Side-chain changes in a nanobody against glutaredoxin

Glutaredoxin, the target: MKFEEVPGKDKGKITLYALSTCIWCKKTKELLTDLGVAFQYVYVDLLKGGERSEAIEQVRHYNPSSSFPTLVIKEKPIVGFREKEIKEALQG

The starting nanobody (VHH): QLQLVESGGGLVQAGGSMRLSCAASGTGTIYEPGWHRQAPGKQRELVAKIIGGITLYDDSVKGRFTISRDNTKNTVYLQMNSLKVEDTAVYYCAALTDDYPYGPYWGQGTQVTVSS

In silico complex, binder last:
């Protein structure tokens, strides 16, 4: 499965699992971009076949509810749009 | 505030069918409506979810269960066919909204018991 790359400051591995139609996913992506950190993301709803199944399994591993957004920072999930939590995870 | 109320559960014989309903009330547009279930001694697991134009099903229910929604009634349904004893669980409705960023709202659940 191929992620889209956004350049920025290296704050560890950051992966955003998102839906292209989800407002909170859009806000999370905008927050990461505005913070200037490097991250990768994927719109799971735009994937097809085996890549979609793989992405959903990855989300379920971090977030059993399989809800979006699921943001993974250094292997730790943040579920939903949580601006304060995201900023705190990126400070340290 | 979104409220979710499940209905339609009960006792059914193996091989039978049952339809669960989840009425949503409150402010906001609902997203990613879904059904989860929790069998005794097990963790809550995803059964079915609508994500945009995509429906997702757990492998154990594919071909037997169908999730649908009626936006005019703000209601989500789970049609369960060819029920097995292993489907016995408390079934929970869940959904996200555009006015609550932190995660899904959950209903209180409805018991489904499948007897052999």
């Amino acid at each position: 499965m191929k992620f889209e790359e956004v350049p920025g400051k290296d704050k560890g591995k950051i992966t955003l699992y998102a839906l292209s139609t989800c407002i909170w996913c859009k806000k999370t992506k905008e927050l990461l971009t505005d913070l200037g950190v490097a991250f990768q993301y994927v719109y799971v709803d735009l994937l097809k076949g085996g890549e979609r199944s793989e992405a959903i399994e990855q989300v379920r591993h971090y977030n059993p509810s399989s809800s979006f957004p699921t943001l993974v920072i250094k292997e730790k999930p943040i579920v939903g749009f949580r601006e304060k939590e995201i900023k705190e995870a990126l400070q340290g | 505030q979104l409220q979710l109320v499940e209905s339609g559960g009960g006792l059914v014989q193996a091989g039978g069918s049952m339809r669960l309903s989840c009425a949503a009330s409150g402010t906001g547009t609902i997203y990613e409506p879904g059904w989860h279930r929790q069998a005794p001694g097990k963790q809550r697991e995803l059964v079915a979810k609508i994500i945009g134009g995509i429906t997702l099903y757990d492998d154990s229910v594919k071909g037997r269960f169908t999730i649908s929604r009626d936006n005019t009634k703000n209601t989500v349904y789970l049609q369960m066919n060819s029920l097995k004893v292993e489907d016995t669980a408390v079934y929970y409705c869940a959904a996200l909204t555009d006015d609550y960023p932190y995660g899904p709202y959950w209903g209180q659940g409805t018991q489904v018991t499948v007897s052999s």

The target site comprised helix residues I23, W24, V44, D45, R52, I56 and R60, strand residues V79 and G80, and loop residues L19, T21, C22, P64 through F68, F81 and R82. Numbering is sequential along each chain rather than by an antibody scheme, and residues below are the binder's unless assigned to the target.

All structures and binding outcomes here came from computational prediction, and none was measured. Each candidate was made from and compared with the baseline, the best design so far. The first baseline was the starting nanobody, which could not be placed reliably on the target.

1. The first candidate combined E32S, I51F, D98F and Y102F and was inferior by the score. It removed two negative charges and added hydrophobic surface, but its placement was also uncertain, so no contacts could explain the result.

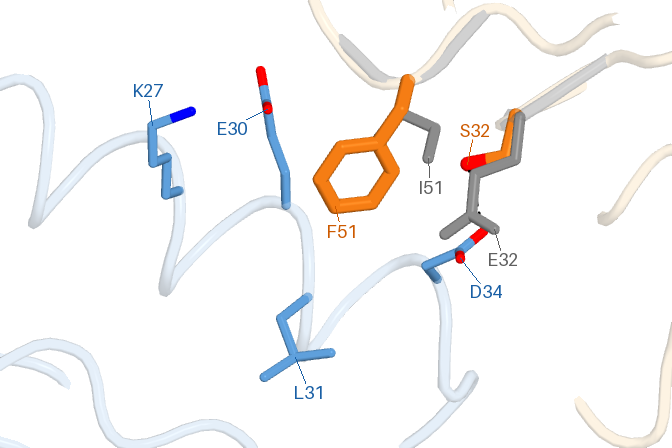
I51F and E32S with the old binder laid onto the new pose, showing old side chains in gray, new ones in orange and target K27, E30, L31 and D34 in blue. The close-ups each come from a single predicted structure, whose polar contacts are dashed; a bond that most other predictions lack is treated as absent in the text.

2. With I51F alone, predicted affinity increased. The nanobody now had a defined position, with the new CDR2 ring against target L19, V44, I56 and F68. Phenylalanine is larger and flatter than isoleucine and probably covered this hydrophobic patch better. This candidate became the baseline.

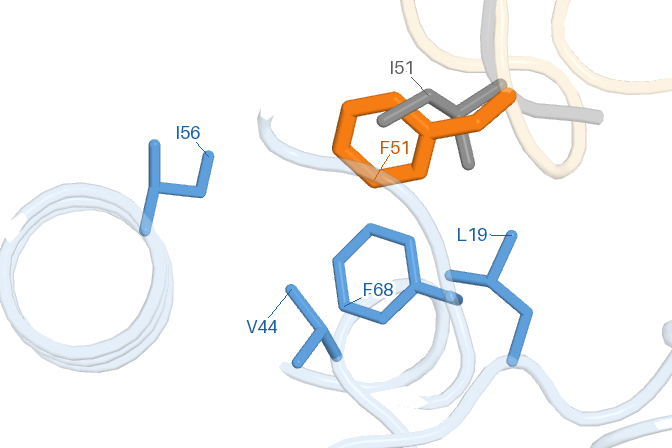
I51F beside target L19, V44, I56 and F68.

3. E32L, in CDR1, had a strongly negative predicted effect. Glutamate had rested against target L19 and F68 while hydrogen bonding to the latter's backbone, and with leucine no dependable binding mode remained. A leucine side chain cannot form that bond, suggesting that a polar tip mattered even among hydrophobic neighbors.

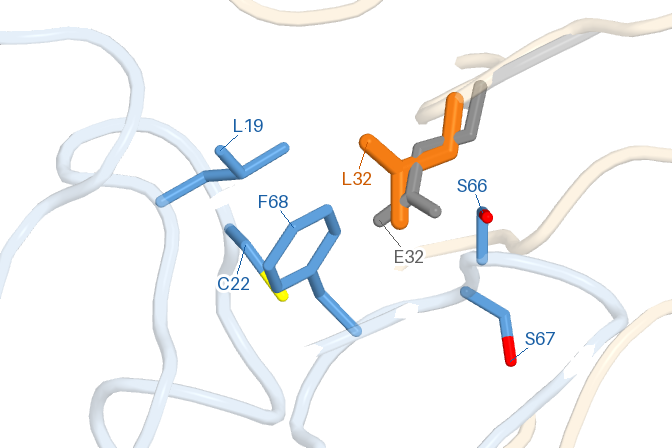
E32L with target L19, C22, S66, S67 and F68.

4. Together, E32Q, L96H, T97S and Y102H were favored by the calculation. Q32 preserved glutamate's contacts without its charge. In CDR3, H96 grazed target S67, while S97 and H102 retained backbone hydrogen bonds to target W24 and R82, respectively. K49 lost its bond to the target S66 backbone, and F51 lost contact with target V44. The contacts did not explain the gain, but all four changes were carried forward.

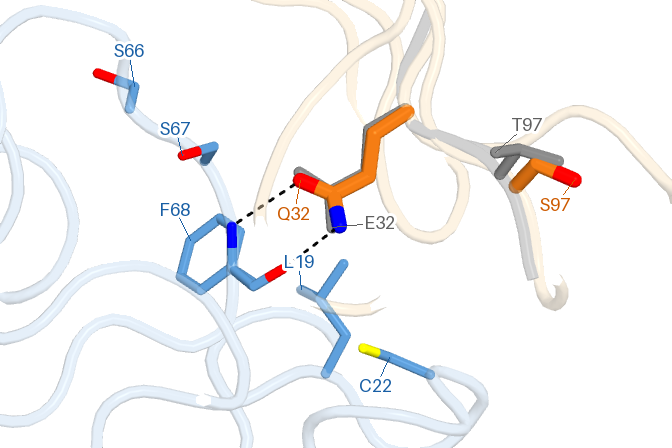
E32Q and T97S, shown with target L19, S67 and F68.

5. The candidate with Y31L, Q32E, D98M and H102Q was expected to be a much weaker binder. Its position on the target became uncertain. Y31 had hydrogen bonded to target W24, which leucine's side chain could not do, although any of the four changes might have contributed.

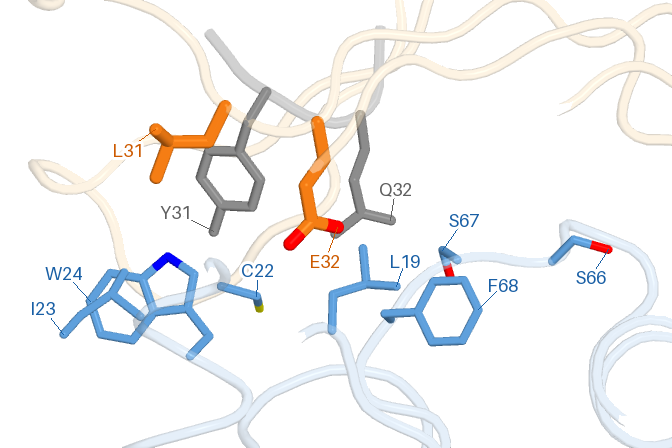
Q32E and Y31L with target L19, I23, W24 and F68.

6. Q32E, H96A, S97T and H102Y decreased predicted affinity. E32 still lay against target L19 but lost both its packing and its hydrogen bond with target F68, and the small A96 had no lasting contact. The backbone bonds from positions 97 and 102 survived. A new salt bridge from D58 to target R60 was apparently not enough to compensate.

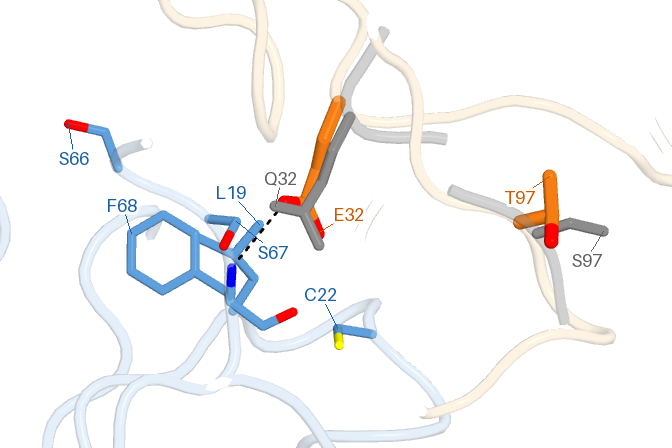
Q32E and S97T, drawn with target L19, S67 and F68.

7. The combination of F51L, I54S, S97D and H102D was far inferior by the score. F51 had covered target L19, I56 and F68, and I54 had leaned on target D45 and R52; afterward the nanobody could not be positioned with confidence. Shrinking those hydrophobic side chains was one plausible cause, and adding two negative charges to CDR3 was another.

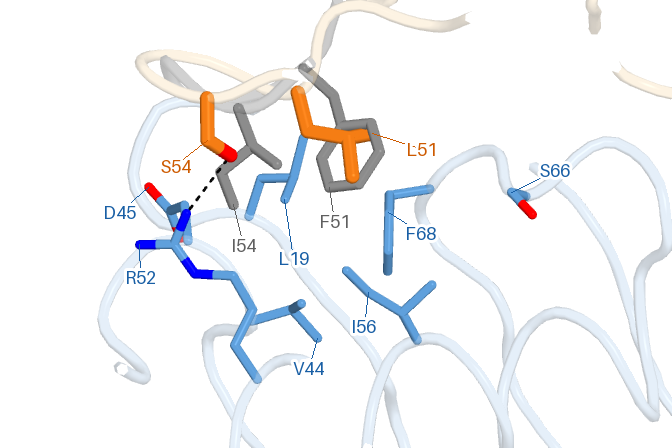
F51L and I54S with target L19, D45, R52, I56 and F68.

8. P101L was strongly disfavored by the calculation. This CDR3 proline had sat against target W24 and F81, with a backbone-to-backbone hydrogen bond to the latter. Leucine held no stable contact, and the nanobody shifted. S97 and Y100 lost their backbone bonds to target W24, although Y100 now packed against it, and Q32 left target L19. Proline's rigid ring probably both fitted the aromatic surface and held the loop in shape.

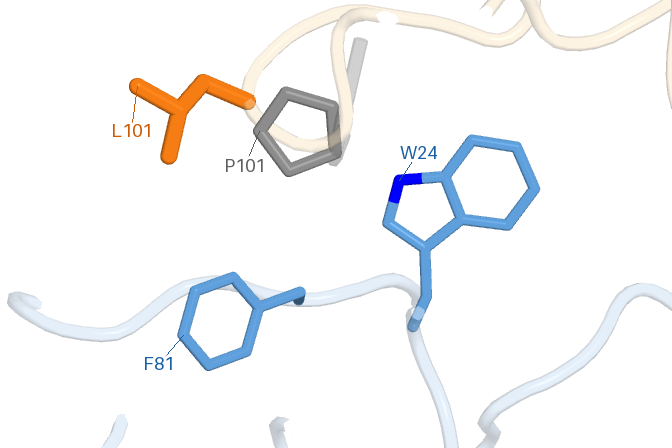
P101L with target W24 and F81.

9. For L56I, in CDR2, the predicted effect was positive. Both leucine and isoleucine lay against the target's own I56, so the contacts gave no clear reason. Branching closer to the backbone may have improved the fit or steadied the local conformation. The change joined the baseline.

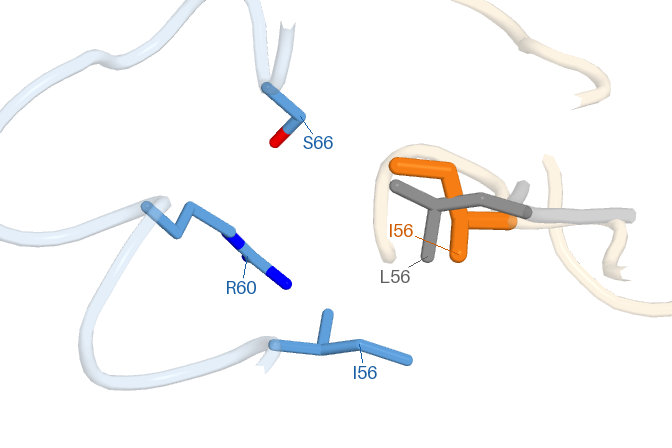
The binder's L56I with target I56, R60 and S66.

10. D98E lowered predicted affinity. Aspartate had only brushed target I23 and W24, whereas the longer glutamate settled against target I23. The added contact did not explain the decline, though a carboxylate is generally a poor partner for a nonpolar side chain.

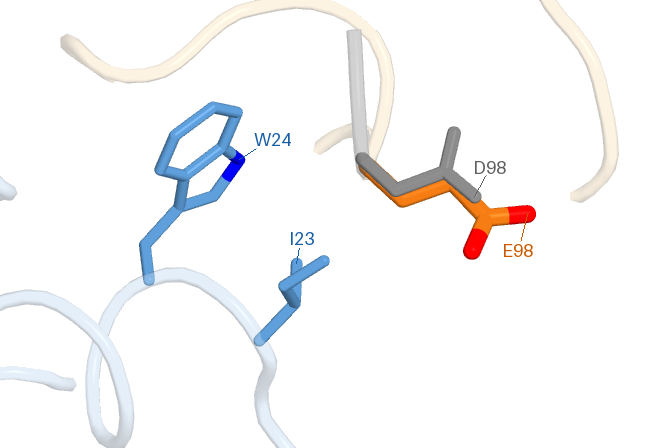
D98E near target I23 and W24.

11. G52D, I56L, D98E and H102E gave a candidate expected to be a weaker binder. E102 added a salt bridge to target R82, and H96 gained a hydrogen bond to target S67. D52 hydrogen bonded to target T21 but also came close to the negative charge of target D45, while Y100 lost its backbone bond to target W24. Charge repulsion may have contributed, and the earlier single changes had already argued against L56 and E98.

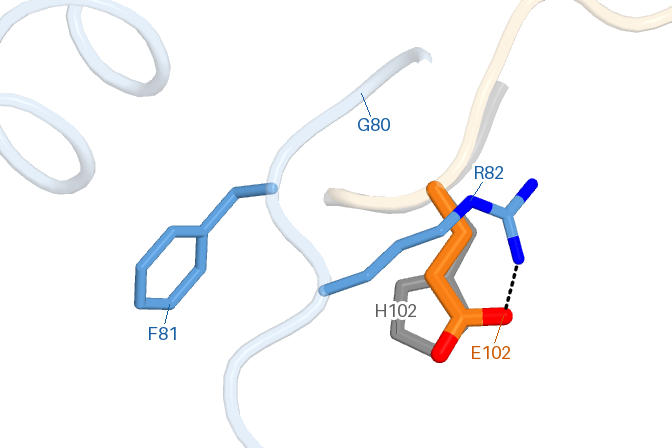
H102E alongside target G80, F81 and R82.

12. A candidate carrying G52D, I54W, D98E and D99W was superior by the score. Where I54 had rested on target R52 alone, the broad W54 ring spanned target D45, R52 and I56. D52 only skimmed target T21, without crowding target D45, and E98 and W99 made glancing contact with target W24. H96 gained a hydrogen bond to target S67 as K49 lost contact with that serine, and binder I56 parted from target I56. Tryptophan's wider coverage was a plausible contributor, though not isolated here. All four changes entered the baseline.

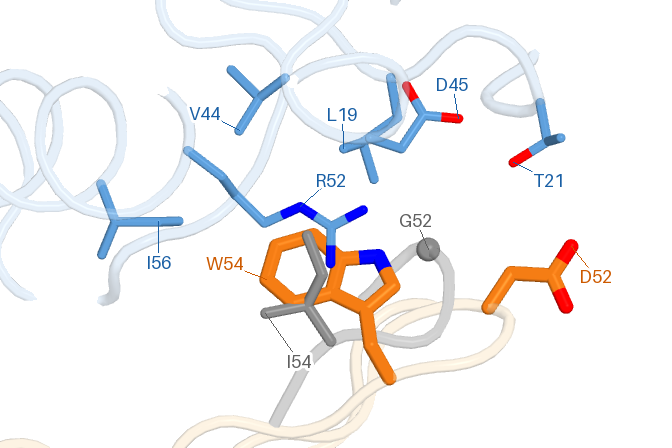
I54W and G52D with target T21, D45, R52 and I56.

13. With E98Y, Y100W, P101W and P104L, predicted affinity decreased sharply. W101 reached target W24, V79 and G80 but lost proline's packing and backbone bond with target F81. Y98 gained a backbone bond to target W24, yet S97 and H102 lost theirs to target W24 and R82. Replacing two prolines while adding bulk probably disturbed the shape of CDR3.

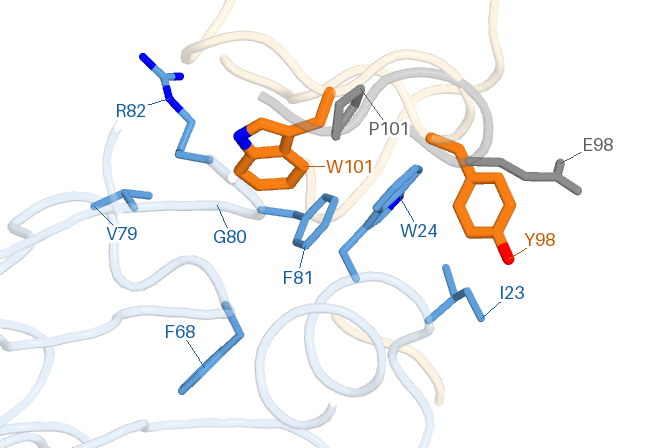
P101W and E98Y among target W24, V79, G80 and F81.

14. The single change W54Q had a large negative predicted effect. Glutamine hydrogen bonded to target R52 and the target D45 backbone, but of tryptophan's packing it retained only that with target R52. Binder D52 also ended up near the like charge of target D45. The new hydrogen bonds apparently could not replace a broad aromatic surface.

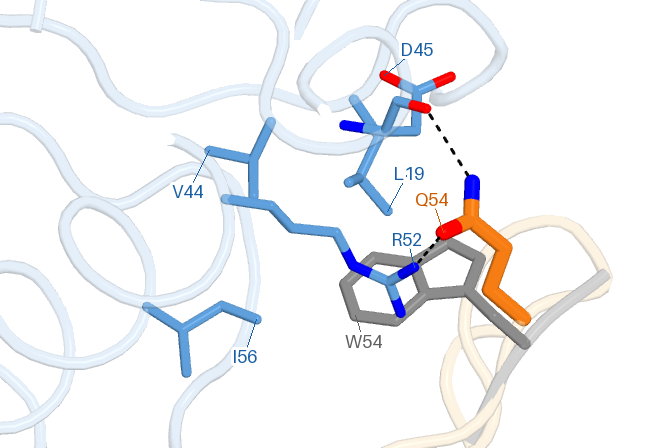
W54Q beside target D45, R52 and I56.

15. W54I, D58W, Y100W and H102D were heavily disfavored by the calculation. I54 reached only target D45, and W58 traded the salt bridge with target R60 for contact with target E57. D102 lost hold of target R82 despite their opposite charges, and the backbone bonds from S97 and P101 disappeared. With losses in both CDR2 and CDR3, no single change could be blamed.

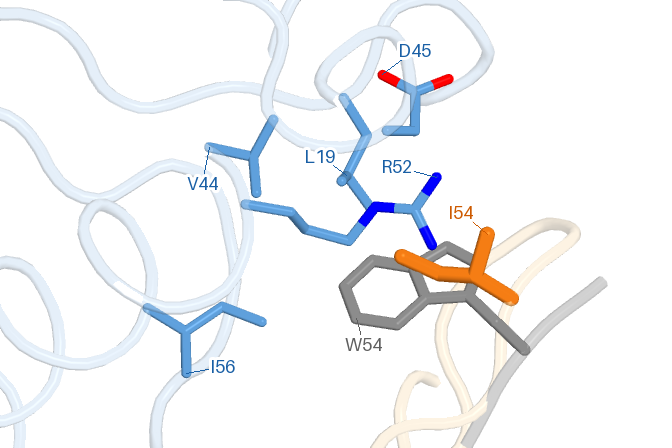
W54I, shown with target D45, R52 and I56.

16. Combining K49E, D52I, W54V and D58E produced a candidate far inferior by the score. No reliable complex emerged. K49 had hydrogen bonded to the target S65 backbone and lain against target S66, and glutamate reversed its charge and removed a hydrogen bond donor. That may have mattered, as may the smaller side chain at 54 or the longer one at 58.

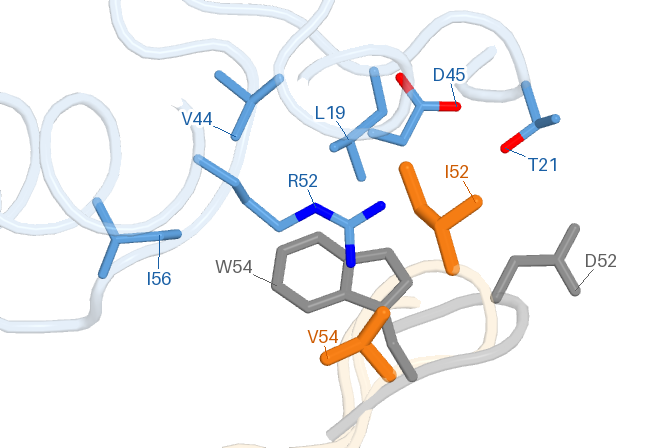
D52I and W54V laid onto the earlier design's pose, with target T21, D45, R52 and I56.

17. The predicted effect of D52G, W54I, H96A and W99D was negative. I54 still touched target D45 and R52 but missed target I56, and A96 gave up histidine's hydrogen bond and packing with target S67. These losses seemingly outweighed new contacts from binder I56, P104 and W106, so the baseline stood.

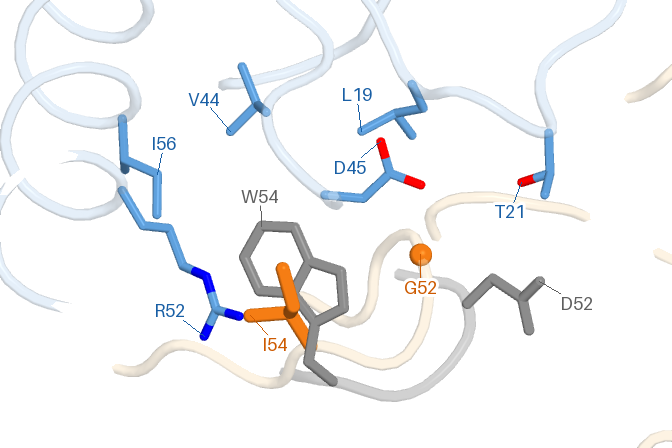
W54I and D52G with target L19, D45, R52 and I56.

Candidate 12 was the best overall, carrying E32Q, I51F, G52D, I54W, L56I, L96H, T97S, D98E, D99W and Y102H. It was far superior to the start by the score, and its interface was predicted with confidence.

Its sequence: QLQLVESGGGLVQAGGSMRLSCAASGTGTIYQPGWHRQAPGKQRELVAKIFDGWTIYDDSVKGRFTISRDNTKNTVYLQMNSLKVEDTAVYYCAAHSEWYPHGPYWGQGTQVTVSS

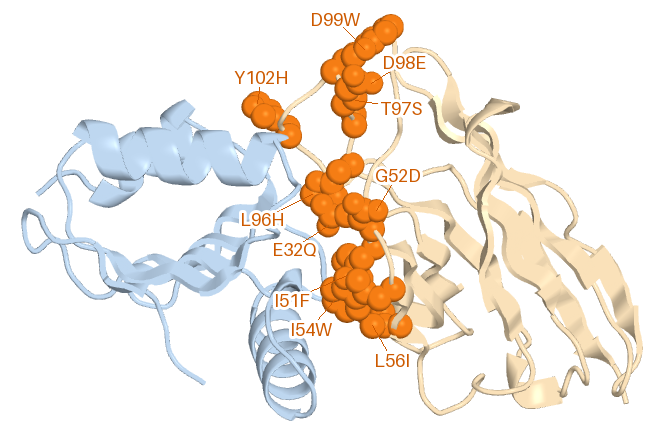
The whole final complex, with the target pale blue, the binder pale orange and side chains that differ from the start as orange spheres.

Against this target, the predictions favored two aromatic anchors in CDR2: F51 on target I56 and F68, and W54 across target D45, R52 and I56. Nearby, they preferred isoleucine to leucine at binder position 56. In CDR3 they favored P101 against target W24 and F81, flanked by backbone hydrogen bonds from positions 97 and 102. Position 32 suited a polar side chain able to bond to the target F68 backbone, glutamine in the best design. H36, K49 and H96 met the target's S65 to S67 loop and D58 paired with target R60, though none of these was tested alone.

The predictions argued against leucine at 32, replacing P101 and shrinking W54, and more tentatively against putting an acidic side chain close to target D45. An extra hydrogen bond or salt bridge did not reliably raise predicted affinity when aromatic packing or backbone contacts were lost along the way.